Target: Probable molybdenum cofactor guanylyltransferase, from Nitrospirota (the sequence may be one domain of it)
Target sequence: MDALILAGGENTRFLFHKGLAEIHGKRIIEITLDMLRKYFNKVWISTNSPEKYFYLGLPMIGDIVNVRGPLTGIFSVLACTGVPEIFVTACDMPFISADVVQLIKKNYRGQDAVIPVFNGNPQPLLGIYSSTVRDVIEERILFKTRAMRDLLNDIDVYYLPEQEVLNVDPEGKSFININTREDLKQVTGG
Starting binder, which served as the first current lead: MRERYKAILYRIMRVYLMGLVSDDDYKELNRKLKVIWDMIDEGADDDDVLREMEELKEMIEEAMNR

The two are predicted to dock like this:
Amino acid sequence: MDALILAGGENTRFLFHKGLAEIHGKRIIEITLDMLRKYFNKVWISTNSPEKYFYLGLPMIGDIVNVRGPLTGIFSVLACTGVPEIFVTACDMPFISADVVQLIKKNYRGQDAVIPVFNGNPQPLLGIYSSTVRDVIEERILFKTRAMRDLLNDIDVYYLPEQEVLNVDPEGKSFININTREDLKQVTGG
Amino acid sequence: MRERYKAILYRIMRVYLMGLVSDDDYKELNRKLKVIWDMIDEGADDDDVLREMEELKEMIEEAMNR
């Protein structure tokens, strides 16, 4: 099974790119990559700025359609690589637990997606997507809304129950997003 | 100089995605590209950077013919 890091910038903040911010001298994307390398054959980067990420030595795919968002990143990797499924993670989640990754993988049985629930909400940017969703994603990109939650309503999702997630990640650290300089201060003790 | 660098970067990406170079060669090509990036960032002489870029272009051709 391959993994995908969604490294597409949503909104550029002043001098701040989420995956390139550092925690204790290490970039967030490097922390995520170090964990993913242990459990996946190949790690792909979805980016339209390959000059920022090439140094990681990973294969990179840019958006193959002119529509922004995580749906396009997932669509582009599925269309370009022909992989039967892919493990998707956002680049702003530095504390993804190995136990959560393995729990998600263990529950993949050929569904359209396996998506964990945390704080009562599905977490669509940390989970497995089957190649069977490629055409559904393409249709949404071209003709419908592009929200991740709307995709999940159209496909066969196994929602990994929150209690099972909390059994292996009691603090929910896997779902911590680093979006602002204040978020970064909270996790670095600064 | 950075535009020349980006053109080589996109060529390496394209030939890899087309299946024209192996995974091992792709990693080696990116390692050489990193050396060139570091040279540019550190202010190395333009002639030295261009020489390294020509070597990388040759490495791409060799990888595609392997």
């Amino acid at each position: 099974m391959d993994a995908l890091i969604l490294a597409g910038g949503e909104n550029t903040r002043f001098l701040f790119h989420k995956g390139l911010a550092e925690i204790h001298g290490k970039r967030i994307i490097e922390i995520t990559l170090d964990m993913l390398r242990k459990y996946f054959n190949k790690v792909w980067i979805s980016t339209n700025s390959p000059e920022k990420y090439f140094y990681l030595g990973l294969p990179m795919i840019g958006d193959i359609v002119n529509v922004r968002g995580p749906l396009t990143g997932i669509f582009s990797v599925l269309a370009c690589t022909g992989v039967p499924e892919i493990f998707v993670t956002a680049c702003d989640m530095p504390f993804i637990s190995a136990d959560v990754v393995q729990l998600i993988k263990k529950n993949y049985r050929g569904q359209d997606a396996v998506i964990p629930v945390f704080n009562g909400n599905p977490q669509p940017l940390l989970g497995i997507y089957s190649s069977t969703v490629r055409d559904v994603i393409e249709e949404r990109i071209l003709f419908k809304t592009r929200a991740m939650r709307d995709l999940l309503n159209d496909i066969d999702v196994y929602y990994l129950p929150e209690q099972e997630v909390l059994n292996v990640d009691p603090e929910g650290k896997s779902f911590i997003n680093i979006n602002t300089r204040e978020d970064l201060k909270q996790v670095t003790g600064g | 100089m950075r535009e020349r660098y980006k053109a080589i970067l996109y060529r390496i990406m394209r030939v890899y995605l087309m299946g024209l170079v192996s995974d091992d060669d792709y990693k080696e090509l990116n390692r050489k590209l990193k050396v060139i990036w570091d040279m540019i960032d550190e202010g190395a002489d333009d002639d030295d950077v261009l020489r390294e870029m020509e070597e990388l272009k040759e490495m791409i051709e060799e990888a595609m013919n392997r």

Structures and outcomes alike were computed, not measured: each effect was judged by comparing how a structure prediction model scored the interfaces.

## Trial 1: Tyr10Arg

The swap was Tyr10Arg, in the binder's first helix. In the current lead, Tyr10 rested against Pro50, on a helix of the target.

Tyr10Arg appeared detrimental to binding, a plain loss by prediction, so Tyr10 stayed. The model did not settle on a reliable position for the arginine, and no replacement contacts can be read. A likely reason is that a charged side chain took the place of an aromatic ring beside a nonpolar proline.

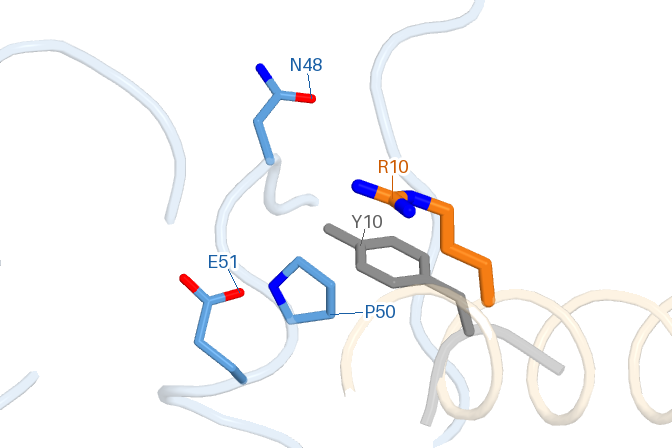
Close-up of Tyr10Arg, with the binder's old side chain in gray, the new one in orange and the target's Asn48, Pro50 and Glu51 in blue. In every panel, a dashed line is a polar contact in that particular model; the description keeps to bonds found in a majority of the models.

## Trial 2: Asn30Leu

The swap was Asn30Leu, in the binder's second helix. Asn30 made only slight contact with the target's Phe54, on a helix, and Gly57, in the loop that follows.

If Asn30Leu went ahead, the current lead was predicted to be outperformed as a binder of the target, and by a large margin. The swap was carried forward. Leu30 sat firmly against both Phe54 and Gly57, although the binder's Trp37 lost its own contact with Phe54. The gain probably came from putting a nonpolar side chain, in place of a polar one, against an aromatic residue.

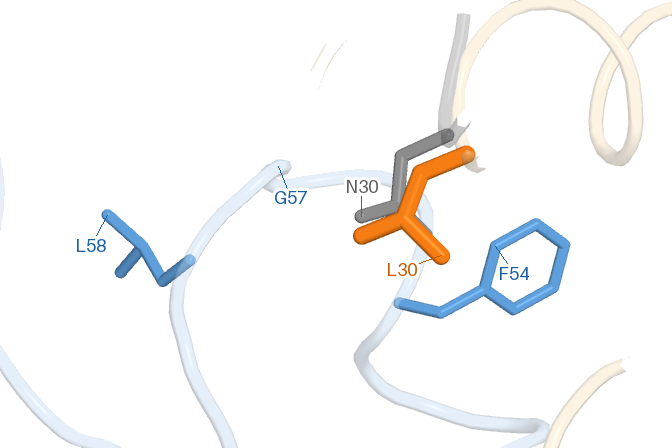
Close-up of Asn30Leu beside the target's Phe54, Gly57 and Leu58.

## Trial 3: Glu28Ala

The swap was Glu28Ala, also in the second helix. Glu28 had no lasting contact with the target in the current lead, which now carried Leu30.

After Glu28Ala, the binder was predicted to hold on to the target about as tightly as the current lead did. The lead was left unchanged. Ala28 made no lasting contact either. With no target partner for the glutamate's charge, removing it probably cost the interface little.

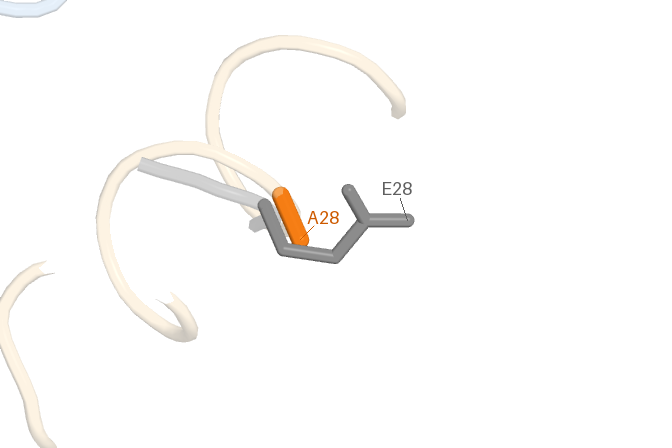
Close-up of Glu28Ala, where no target residue is close enough to be drawn.

## Trial 4: Lys57Gly

The swap was Lys57Gly, in the binder's third helix. Lys57 had no steady contact with the target.

After Lys57Gly, the binder was predicted to show parity in affinity with the current lead, and Lys57 was kept. Gly57 of the binder touched nothing on the target. The likely explanation is simply that this position lies outside the interface, so its charge and size matter little there.

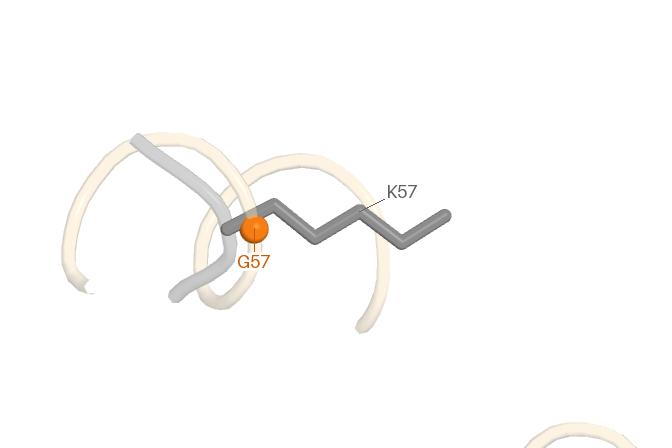
Close-up of Lys57Gly on the binder, where no target residue is close enough to be drawn.

## Trial 5: Lys6Tyr and Tyr16Asp

This trial paired Lys6Tyr with Tyr16Asp, both in the first helix. Lys6 lay against the target's Glu51. Tyr16 hydrogen-bonded to Lys42 and rested against Trp44, both on strands of the target, and also touched Pro59 in a loop.

For Lys6Tyr with Tyr16Asp, the predicted outcome was a large loss of affinity. Neither swap was kept. The model gave no dependable placement for either new side chain. Asp16 carried a charge opposite to that of Lys42, but it had no aromatic ring to offer Trp44 and Pro59, which may explain part of the loss. The trial cannot divide the damage between the two positions.

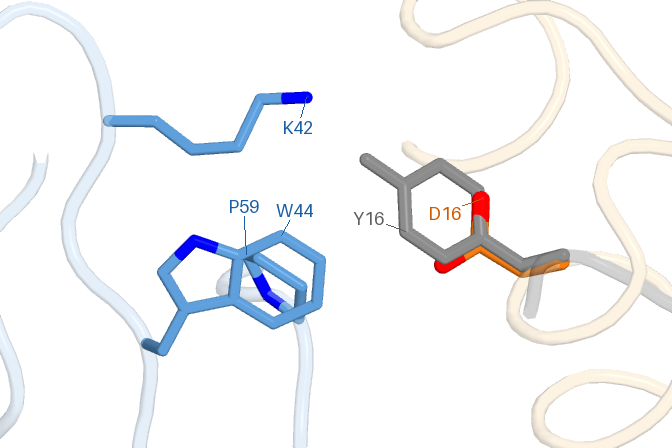
Close-up of Tyr16Asp, laid onto the earlier design's pose, with the target's Lys42, Trp44 and Pro59.

## Trial 6: Tyr26Phe and Leu33Arg

This trial paired Tyr26Phe with Leu33Arg, both in the second helix. Tyr26 hydrogen-bonded to the backbone of the target's Leu58 and lay against Leu58 and Pro59, in a loop. Leu33 sat against Phe54.

Measured against the current lead, the set of Tyr26Phe and Leu33Arg was predicted to underperform it by a wide margin, and the lead stood. Neither new residue could be placed reliably. Phenylalanine lacks the hydroxyl that tyrosine has for hydrogen bonding, and arginine brings charge to a nonpolar contact, so either swap could plausibly have hurt. Their separate shares are unknown.

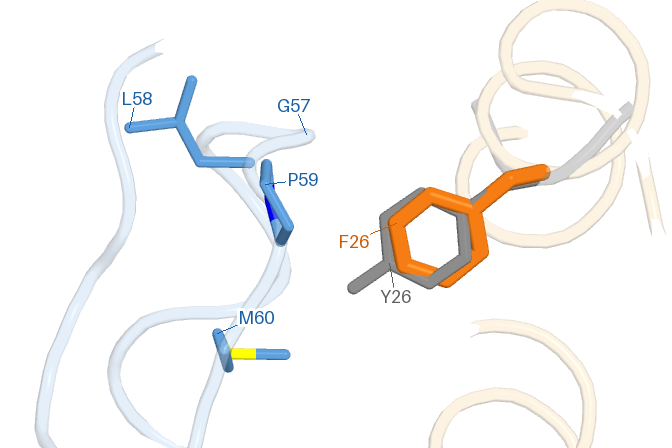
Close-up of Tyr26Phe, laid onto the earlier design's pose, with the target's Gly57, Leu58, Pro59 and Met60.

## Trial 7: Leu17Gln

The swap was Leu17Gln, in the first helix. Leu17 nestled against the target's Trp44, on a strand, and Ile61, in a loop.

Leu17Gln appeared detrimental to binding, with a plain predicted loss, and Leu17 was retained. Gln17 kept its contact with Ile61 and formed a hydrogen bond to the backbone of Met60, but it lost Trp44. The neighboring Tyr16 lost its contact with Trp44 as well. The new hydrogen bond probably did not repay the nonpolar contact given up.

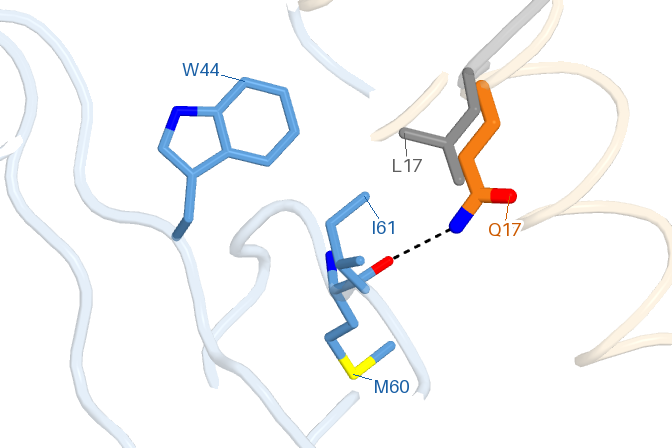
Close-up of Leu17Gln beside the target's Trp44, Met60 and Ile61.

## Trial 8: Lys6Asn and Tyr16Trp

This trial paired Lys6Asn with Tyr16Trp. In the current lead, Lys6 lay against Glu51, while Tyr16 held its hydrogen bond to Lys42 and its contacts with Trp44 and Pro59.

If Lys6Asn and Tyr16Trp went ahead together, the current lead was predicted to remain the better binder of the target by a large margin. Both original residues stayed. The new side chains had no trustworthy placement. Tryptophan kept an aromatic ring at position 16 but was bulkier and lacked tyrosine's hydroxyl, while asparagine gave up the positive charge facing Glu51. Either change may have contributed, and the pairing leaves their shares open.

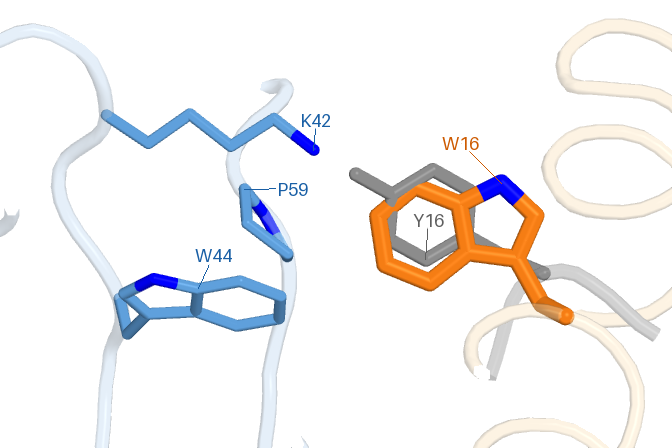
Close-up of Tyr16Trp beside the target's Lys42, Trp44 and Pro59.

## Trial 9: Met13Tyr

The swap was Met13Tyr, in the first helix. Met13 reached both Pro50, on the target's helix, and Met60, in a loop.

After Met13Tyr, the binder was predicted to hold on to the target much more loosely than the current lead did, so Met13 remained. No reliable position emerged for Tyr13. The likely difficulty is that a rigid aromatic ring replaced a flexible, nonpolar chain, though without a dependable pose this stays tentative.

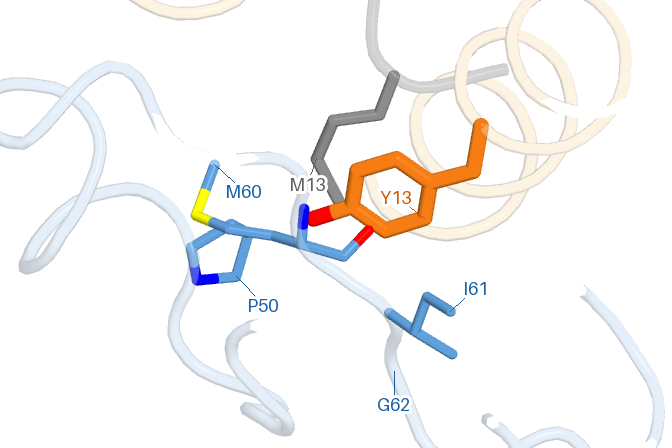
Close-up of Met13Tyr beside the target's Pro50, Met60, Ile61 and Gly62.

## Trial 10: Met13His and Leu30Gly

This trial paired Met13His with Leu30Gly. Met13 touched Pro50 and Met60, and Leu30, in the second helix, sat against Phe54 and Gly57.

After Met13His and Leu30Gly, the binder was predicted to show a large loss in affinity relative to the current lead. Both swaps were dropped. Neither new residue had a placement worth reading. Histidine is more polar than methionine, and glycine has no side chain with which to cover Phe54, so nonpolar contact was probably lost. The trial does not show which swap mattered more.

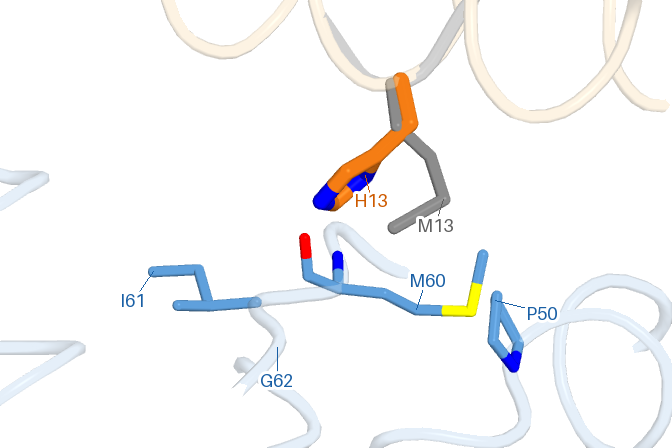
Close-up of Met13His, laid onto the earlier design's pose, with the target's Pro50, Met60, Ile61 and Gly62.

## Trial 11: Leu33Phe and Asp41Gln

This trial paired Leu33Phe with Asp41Gln, both in the second helix. Leu33 lay against Phe54, while Asp41 had no lasting contact with the target.

For Leu33Phe with Asp41Gln, the predicted outcome was a plain gain of affinity, and both swaps entered the current lead. Phe33 kept the contact with Phe54, and Gln41 still touched nothing. Elsewhere, Tyr10 gained a hydrogen bond to the backbone of the target's Asn48, and Trp37 gained contacts with Glu51 and Phe54. Tyr5 and Leu30 lost Phe54, and Lys34 lost Tyr55. The larger aromatic side chain at position 33 may suit Phe54, but the swaps were not tested apart.

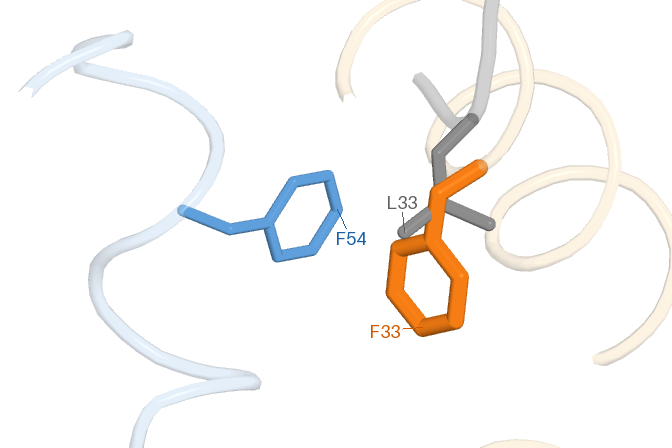
Close-up of Leu33Phe beside the target's Phe54.

## Trial 12: Tyr10Trp

The swap was Tyr10Trp. In the current lead, Tyr10 hydrogen-bonded to the backbone of Asn48, in a loop of the target, and rested against Pro50.

Measured against the current lead, Tyr10Trp was predicted to underperform it by a wide margin, and Tyr10 was kept. Trp10 held Pro50 and spread onto Met60, Ile61 and Gly62. Tyr5 also picked up Glu51, and Leu9 picked up Met60. In exchange, the hydrogen bond to Asn48 disappeared, Met13 lost Pro50, and Tyr16 lost both its hydrogen bond to Lys42 and its contact with Trp44. The larger side chain probably disturbed its neighbors more than its own new contacts could repay.

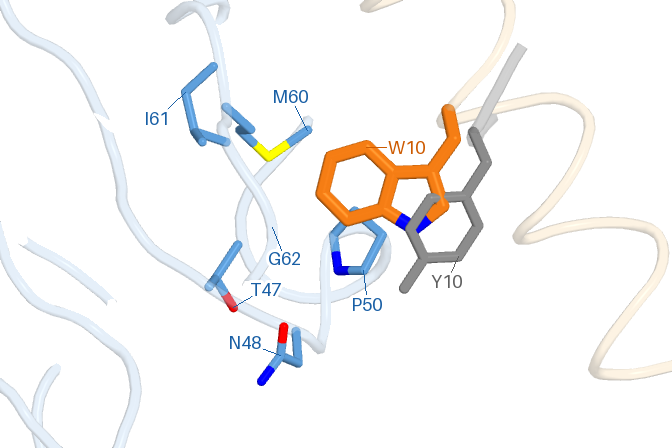
Close-up of Tyr10Trp beside the target's Thr47, Asn48, Pro50, Met60, Ile61 and Gly62.

## Trial 13: Tyr5Leu and Leu30Phe

This trial paired Tyr5Leu, in the first helix, with Leu30Phe, in the second. Tyr5 now only grazed Glu51, and Leu30 sat against Gly57.

Tyr5Leu and Leu30Phe together appeared strongly detrimental to binding in the prediction, and the lead did not change. Leu5 had no steady contact. Phe30 kept Gly57 and added Met60, Lys6 gained Glu51, and Tyr26 gained a hydrogen bond to the backbone of Met60. Leu9, however, lost Phe54. These contacts do not readily explain so large a drop, and the blame cannot be assigned to either swap.

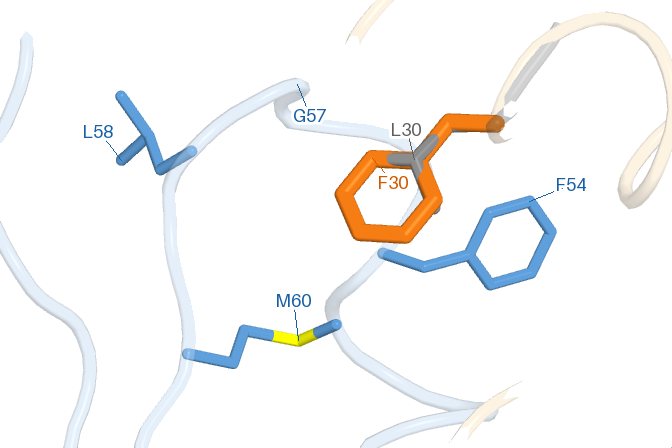
Close-up of Leu30Phe beside the target's Phe54, Gly57, Leu58 and Met60.

## Trial 14: Tyr5Ala

The swap was Tyr5Ala, made alone in the first helix. Tyr5 had only its marginal contact with Glu51 to lose.

If Tyr5Ala went ahead, the current lead was predicted to be outperformed as a binder of the target, by a plain margin. Ala5 was carried forward. It made no lasting contact itself, but Lys6 next to it now lay against Glu51. One plausible reading is that the smaller side chain left room for a positively charged residue to meet a negatively charged one.

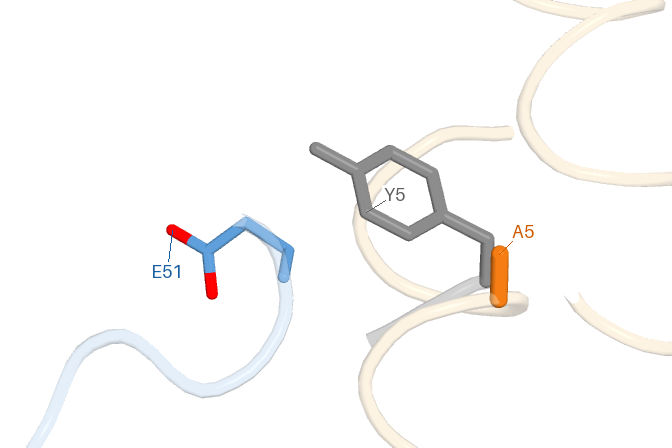
Close-up of Tyr5Ala beside the target's Glu51.

## Trial 15: Phe33Lys

The swap was Phe33Lys, in the second helix. Phe33 lay against the target's Phe54.

After Phe33Lys, the binder was predicted to hold on to the target far more loosely than the current lead did, and Phe33 stayed. The lysine had no dependable placement. The likely cause is the replacement of an aromatic side chain by a charged one where the target offers an aromatic surface.

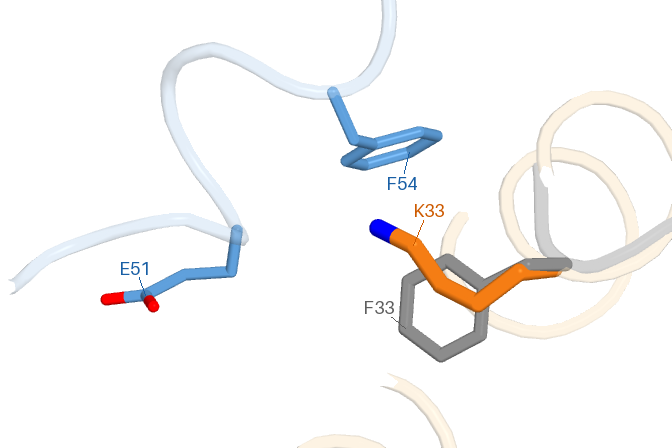
Close-up of Phe33Lys, laid onto the earlier design's pose, with the target's Glu51 and Phe54.

## The overall best

The lead after Tyr5Ala was the overall best. It carried Tyr5Ala, Asn30Leu, Leu33Phe and Asp41Gln, and was predicted to bind far better than the starting design.

Final binder: MRERAKAILYRIMRVYLMGLVSDDDYKELLRKFKVIWDMIQEGADDDDVLREMEELKEMIEEAMNR

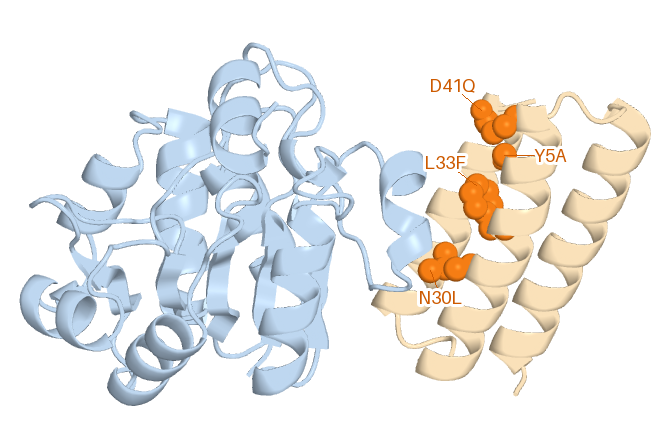
The whole final complex, with the target in pale blue, the binder in pale orange and the side chains that differ from the start shown as orange spheres.

## What this target wants from a binder

The predictions favor nonpolar side chains around Phe54. Leucine at position 30 was strongly preferred to asparagine, and position 33 favored a nonpolar residue, with lysine alone predicted to be very costly. Phenylalanine at 33 looked promising, but it arrived with Asp41Gln. Leu9 and Trp37 also met Phe54 in the final model, though neither was varied.

Along the first helix, the predictions favor tyrosine at 10, where both arginine and the bulkier tryptophan fared worse. They favor methionine at 13 for Pro50 and the Met60 loop, and leucine at 17 for Trp44 and Ile61. Tyr16 paired an aromatic surface with a hydrogen bond to Lys42, and Tyr26 did much the same at the Leu58 and Pro59 loop. Keeping both is the cautious choice, although their replacements were tested only alongside other swaps.

Charge belongs where the target can answer it. In the final model, Lys6 faced Glu51 and Asp23 faced Lys42, each in a salt bridge, and a small residue at position 5 was favored beside Lys6. What to avoid is charge against Phe54 or Pro50, and extra bulk at position 10. Positions 28 and 57, away from the contacts, tolerated the swaps tried and offered no predicted gain.